The binder covers a surface of a cyanobacterial gamma-glutamylcyclotransferase AIG2-like domain-containing protein where helices, strands and loops meet. Aromatic and aliphatic side chains lie across this surface, with an acidic stretch on one side and the end of the target's chain on another.

Target sequence: MLDHMLALSMLQPSVYVFVYGTLKPGELAYDKICRPQVLTVDAAAVPGRLYHLPQGYPAITTEPGWVQGYRLGFPDATILTVLDEFEDCYPNRPEDSLYHRVAETVLTPDRHPLGTAWLYRMAPERVRQLQGRWLPQGCWSASRLS

Starting binder, a 68-residue minibinder: QSSFSPEEISRAAVRRYLKLFAGMSRAELRETYEAVRPRAEGSDNPVARDTQQAMLDALEELLREAAD

The predicted pose of the binder on its target:
Amino acid sequence: MLDHMLALSMLQPSVYVFVYGTLKPGELAYDKICRPQVLTVDAAAVPGRLYHLPQGYPAITTEPGWVQGYRLGFPDATILTVLDEFEDCYPNRPEDSLYHRVAETVLTPDRHPLGTAWLYRMAPERVRQLQGRWLPQGCWSASRLS
Amino acid sequence: QSSFSPEEISRAAVRRYLKLFAGMSRAELRETYEAVRPRAEGSDNPVARDTQQAMLDALEELLREAAD
């Protein structure tokens, strides 16, 4: 006999998002934006080059490299409306967008295919305009570093 | 491709934390501010320092507006 709480824990995600910055578990935006709806959390990685922006958040480009993060599973696509607004992503006005949302294969940290997820990338030109600094370790954390 | 000035880019980027906190009550804003403030002061990590300072700047603005 399943109660309501156990039945919810058996739901399958229908939308996945790769997060690598302020939306990661342990970062401030996760609890407000992701945690209310998130069903699954898996460590993940994607190809790309990770930058810290002095404005206080990260960006990834399609330049060569590896970025560590998490693949978050959500029950439906309504999370994408929330995330698009948070990321200043306007599909009908890409020239006005800060980030662009794309669907890509994401990998485990050991670089085996994990599945498809949405993620937010920034153009290299925009990263330069925002004075981005490359993070060669491929990890961004604002909460604590040793 | 982009024609934004550095000032316009900076303002758009700062808006992110204003959006993150905009739905919070005055009590929630104050709690968050006090949680972030000590970490920003003590950090020697530029990622943490820049991020926590941007959060503090947004929280200070929202707290000032809520007091009015």

All structures and outcomes here are computed, and none has been checked by experiment.

At the start, the binder's first helix lays L20 against target L28, A29, K32, I33 and F86, while its R15, R16 and K19 pair with target E87 and D88. Its third helix brings V47, D50 and T51 to the region around target H52 and W140. Every replacement is made in the binder, and each mutant is compared with the baseline, the best design so far.

The S2N/D50S mutant scores far below the starting baseline. In the third helix, serine keeps the hydrogen bond from position 50 to target H52 but loses the packing on P54 and the salt bridge to R133. N2 adds a backbone hydrogen bond to target Q129. The shorter side chain at 50 may be costly, though the two changes cannot be separated.

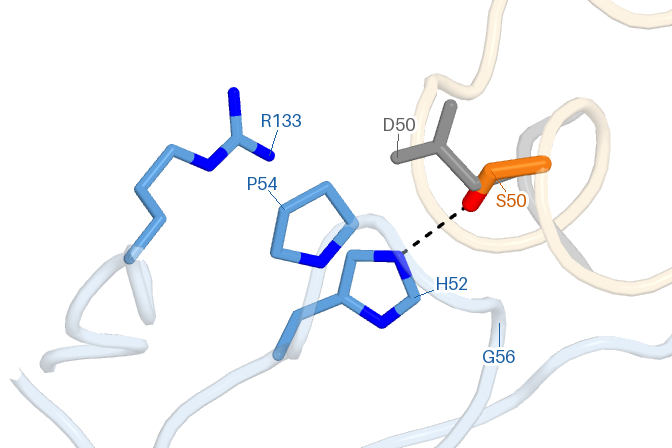
D50S beside target H52, P54 and R133, with the old side chain gray, the new one orange and target residues blue. Here and below, any dashes link polar atoms that lie close in one sampled model; some don't hold up in repeat predictions, and the text doesn't count them.

R16K/L20Q/A48V/Q52L is much less likely to bind, by the model, which finds no reliable placement for it. Binder L20 had occupied a largely nonpolar patch, so polar glutamine is a plausible culprit among the four replacements.

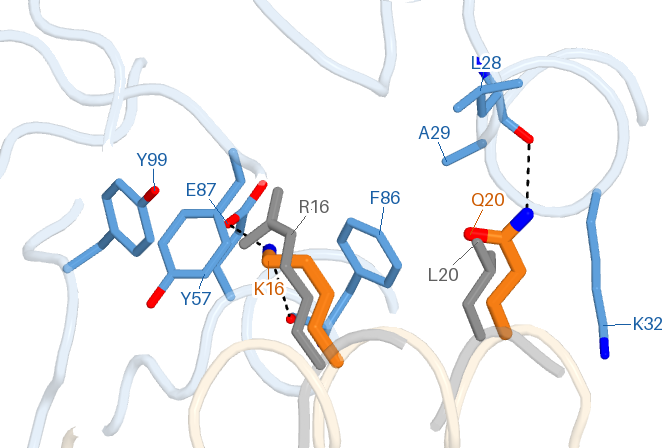
R16K and L20Q with target L28, K32, F86 and E87.

R16W/A54M also falls far below the baseline, and its position on the target is uncertain. Binder R16 had packed against target Y57 and F86 while pairing with E87. Tryptophan is bulkier and cannot supply that charge, although methionine at 54, where alanine only grazed target Q55, may contribute.

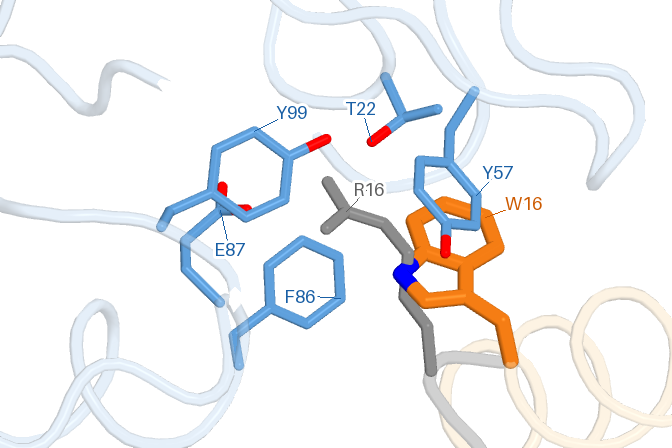
R16W with target Y57, F86 and E87.

I9S alone is predicted to bind more weakly. In the first helix, isoleucine had touched target Q129 and L130, whereas serine reaches only L130, and binder D50 loses its salt bridge. In this setting, the smaller side chain probably covers too little surface.

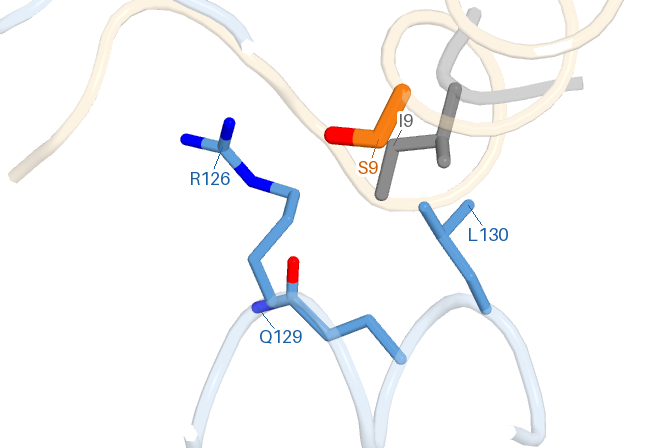
I9S with target Q129 and L130.

R16I/M55W scores below the baseline. Isoleucine preserves the packing on target Y57 and F86 and adds L98, while W55 meets target L28 as methionine did. The salt bridges to target E87 and R133 disappear, suggesting that extra nonpolar contact does not make up for them here.

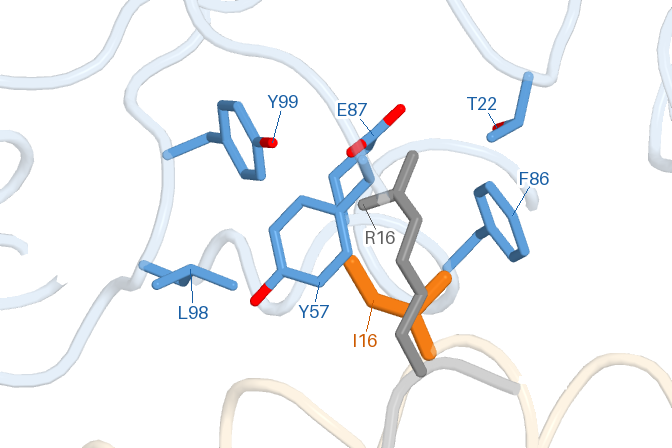
R16I with target Y57, F86, E87 and L98.

The model rates L20Y/G23A as less likely to bind. Tyrosine keeps leucine's partners and adds a hydrogen bond to the backbone of target L28, while position 23 stays off the interface. However, binder F21 loses target L28 and binder R15 loses D88, so the larger ring may be accommodated at its neighbours' expense.

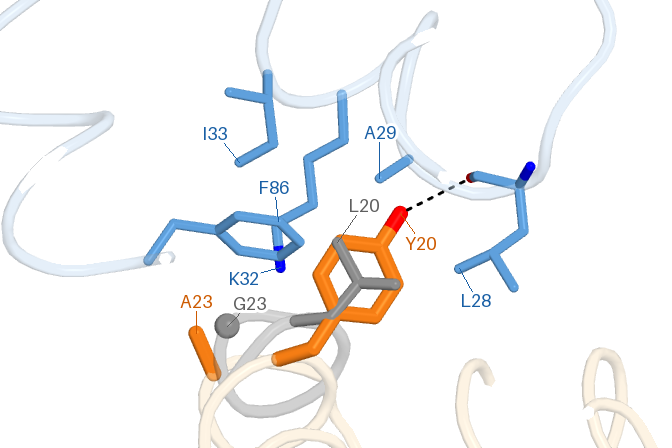
L20Y and G23A with target L28, A29, K32, I33 and F86.

I9V/A22I/G23A/M24A is predicted to be severely damaging, and no dependable complex emerges. Valine shortens the side chain that met target Q129 and L130. The other replacements remodel the end of the first helix and the following loop, which hardly touched the target, so the contacts do not identify a cause.

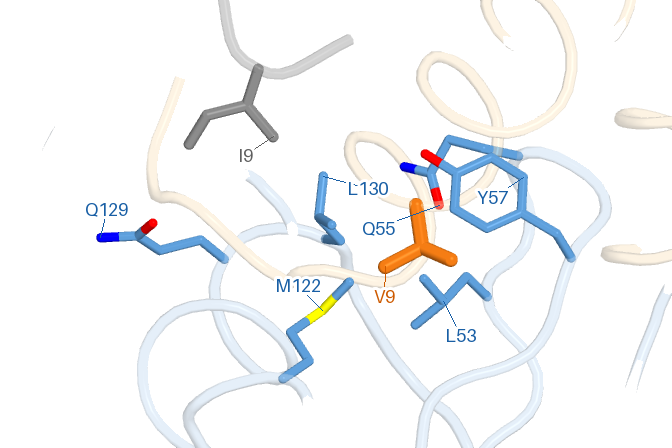
I9V, laid onto the earlier design's pose, with target Q55, Q129 and L130.

S2H/A13S/R16K/Y17F is predicted to be tolerated, scoring about level with the baseline, which stays. Lysine reproduces arginine's packing and its salt bridge to target E87, and S13 still meets target Q55. Phenylalanine lacks the hydroxyl that bonded to the backbone of target G56 but keeps the packing there. H2 makes no lasting contact.

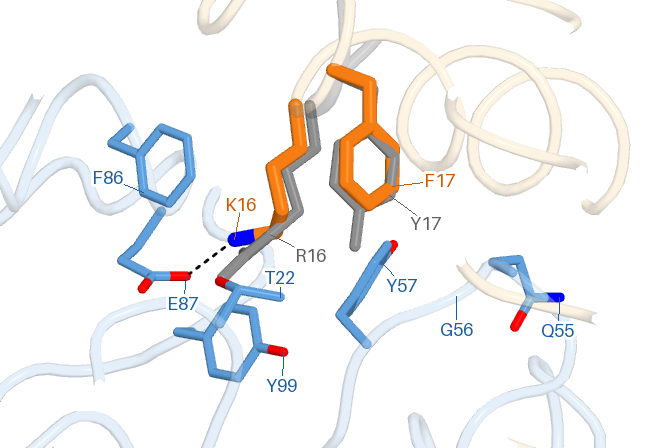
R16K and Y17F with target G56, Y57, F86 and E87.

A12M/R16K/A22R/V47I is predicted to bind more tightly and becomes the baseline. M12 reaches target L130, and I47 adds L135 to valine's partners H52, W140 and A142. K16 keeps its salt bridge and gains a hydrogen bond to the backbone of target F86, while the backbone of R22 bonds to target K32. Binder F4 also gains contacts with target Q129 and L130. Fuller packing may explain the improvement, which comes despite the loss of binder D50's salt bridge.

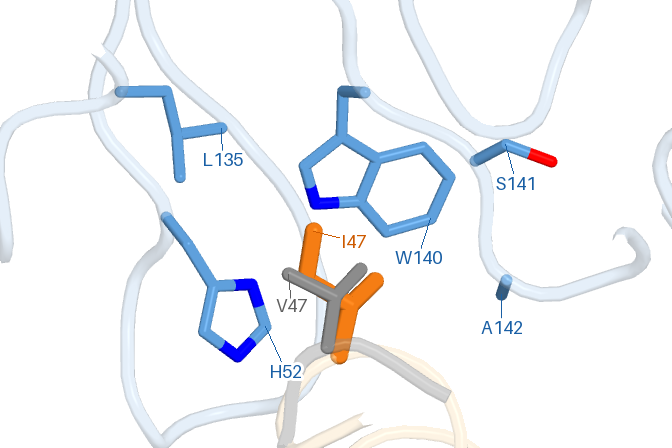
V47I with target H52, L135, W140 and A142.

F21E scores far below this new baseline and cannot be placed with confidence. The phenylalanine only brushed target K32, so direct contacts do not explain the result. A charge here may disturb the binder's own packing or sit poorly near target L28, which the ring touched at the start.

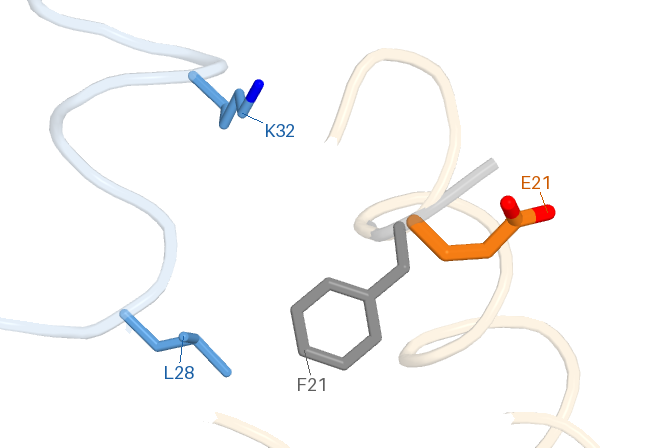
F21E with target L28 and K32.

P46E/D50N leaves the prediction essentially unchanged and is not kept. Asparagine retains the hydrogen bond to target H52 and the packing on P54, so these contacts need no charge. E46 packs on target H52 and forms a salt bridge with R133, without evident net benefit.

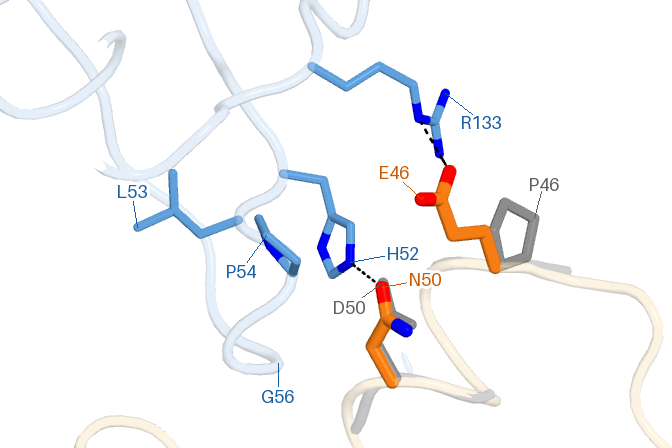
P46E and D50N with target H52, P54 and R133.

I9Q/K16M/I47M/A54M is predicted to bind much more weakly. M16 still packs on target Y57 and F86 but forfeits both the salt bridge and the hydrogen bond. Q9 gives up packing on target Q55 and Q131, M47 trades A142 for S141, and M54 settles against Q55. Binder F4 also loses target Q129 and L130. The missing charge is one likely cause among several.

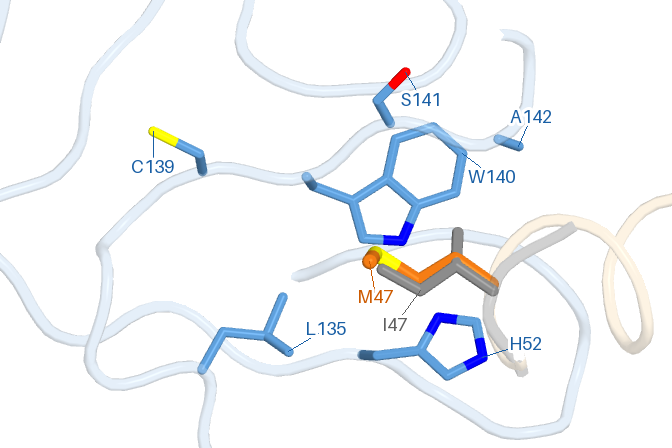
I47M with target H52, L135, W140, S141 and A142.

M12K/A13S/Y17F/I47E is far less likely to bind, by the model. E47 gains a salt bridge to target R133 but abandons L135, W140 and A142. K12 leaves target L130, F17 loses the bond to G56, and S13 stays on Q55. Since A13S and Y17F appeared in a tolerated mutant, suspicion falls on the two charges placed against nonpolar surface.

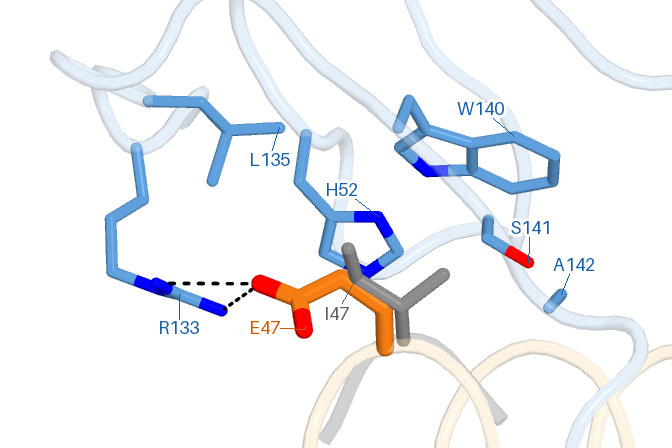
I47E with target H52, R133, L135 and W140.

I47R/A48I scores about the same as the baseline, which is retained. Arginine's long side chain still packs on target H52 and W140, and it hydrogen-bonds to the backbone of S141, R144 and L145. I48 moves from target A142 to S143, R144 and L145. These gains may offset the lost contact with L135, so a charge at 47 is not necessarily harmful.

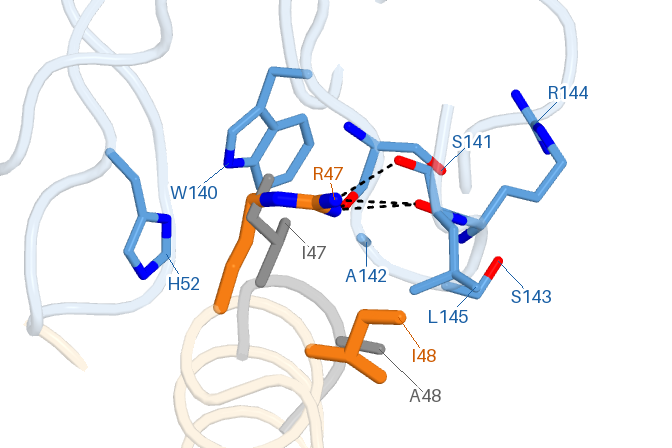
I47R and A48I with target H52, W140, R144 and L145.

K19I/L20W is predicted to be very damaging. Isoleucine cannot make lysine's salt bridge to target D88 or its hydrogen bond to the backbone of E85. Tryptophan touches target L28, A29 and K32 but loses I33 and F86, perhaps because it is too large to seat as leucine does.

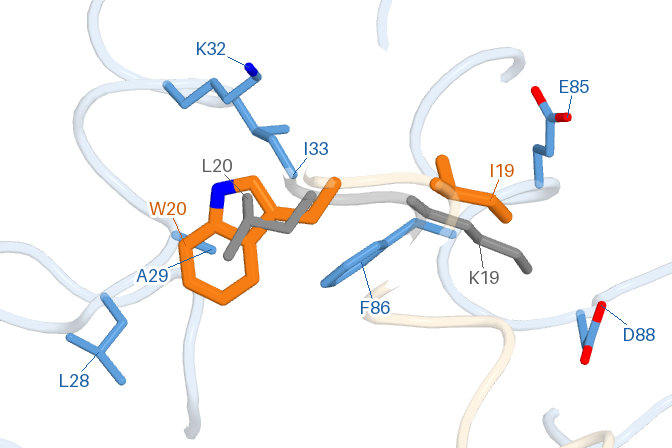
K19I and L20W with target I33, E85, F86 and D88.

F4P/I9S scores above the baseline and replaces it. Proline keeps only target L130 among phenylalanine's partners, but binder S2 and S3 now hydrogen-bond to target Q129, and S3 packs on Q131. S9 exchanges packing for a hydrogen bond to target Q55. I9S alone scored lower in the starting design, so its effect seems to depend on its surroundings, or P4 may outweigh its cost.

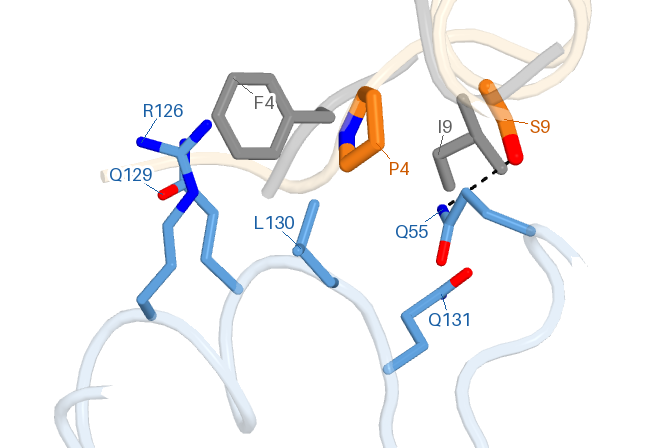
F4P and I9S with target Q55, Q129, L130 and Q131.

A13Y is predicted to bind far more weakly. The ring adds target L98 and L130 to alanine's contact with Q55, yet the binder's first three residues all lose their contacts with target Q129. A bulky side chain here appears to displace that segment.

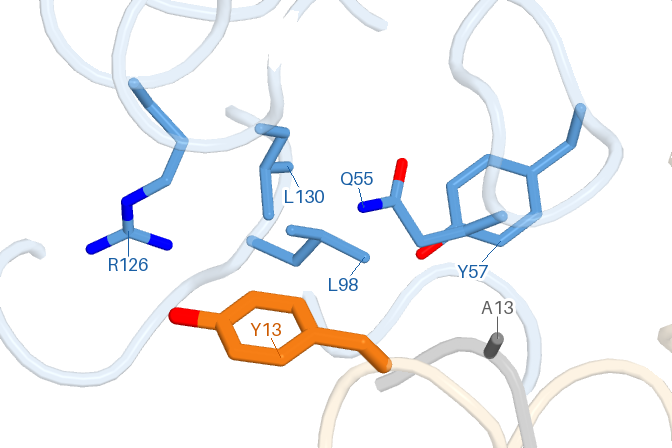
A13Y, with the old binder laid onto the new pose, beside target Q55, L98 and L130.

S3P/S9I/M12Q/E60A falls below the baseline. P3 loses serine's hydrogen bond to target Q129, and binder S2 loses its own. I9 packs on target P54 and Q55, Q12 takes over the hydrogen bond to Q55, and position 60 remains out of contact. Neither binder P4 nor Q12 packs on target L130, which may add to the cost.

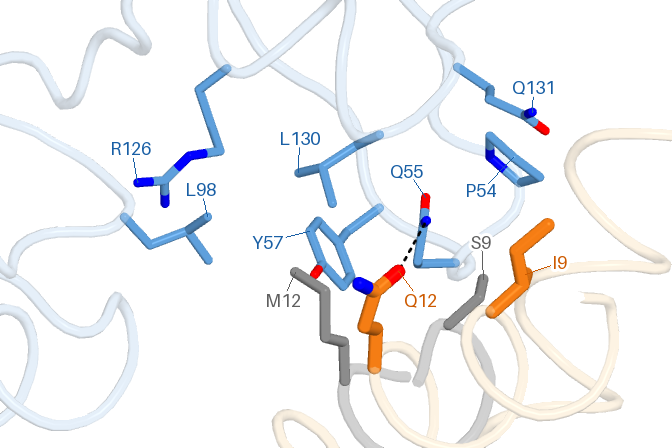
S9I and M12Q with target P54, Q55 and L130.

M55Y is predicted to be advantageous and is carried forward. In the third helix, tyrosine packs on target L28, as methionine did. Elsewhere, binder M12 gains target Q55, Y17 gains Y57 and R39 gains L145, while a few other contacts lapse. The ring may seat the helices better, although its own contact does not explain the gain.

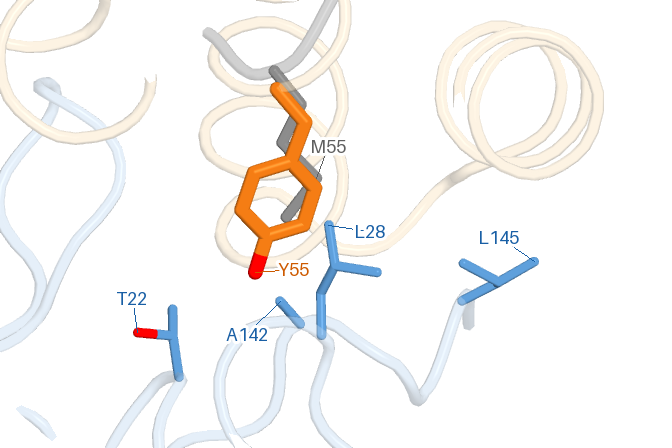
M55Y with target T22, L28, A142 and L145.

This last mutant is the best overall. It carries F4P/I9S/A12M/R16K/A22R/V47I/M55Y, scores far above the start and has a confidently predicted interface.

Final binder: QSSPSPEESSRMAVRKYLKLFRGMSRAELRETYEAVRPRAEGSDNPIARDTQQAYLDALEELLREAAD

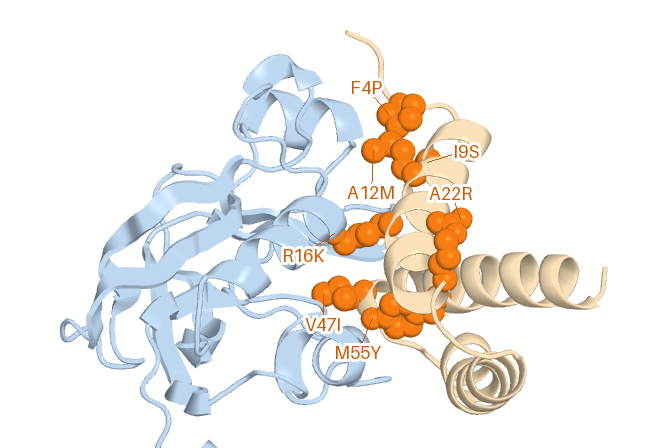
The final complex, with the target pale blue, the binder pale orange and side chains that differ from the start as orange spheres.

For this target, the predictions favor a first helix that combines positive charge with closely fitted packing. Lysine or arginine at binder position 16 lies against target Y57 and F86 and pairs with E87, while binder R15 and K19 pair with D88. Leucine suits position 20, against target A29, K32 and I33. Position 13 favors a small side chain, methionine at 12 covers target L130, and phenylalanine is worth keeping at 21. With proline at 4, serines at 2, 3 and 9 hydrogen-bond to target Q129 and Q55.

In the third helix, the predictions favor isoleucine at 47 against target H52, L135 and W140, aspartate or asparagine at 50 to bond with H52, and tyrosine at 55 against L28. Binder T51, never varied, bonds to the backbone of target G56, and the binder's loop at 43 to 45 holds the target's tail around L145.

The clearest replacements to avoid are tyrosine at 13 and glutamate at 21. Uncharged residues at 16 or 19, large rings at 20 and glutamate at 47 are also suspect, although each was tested only alongside other changes.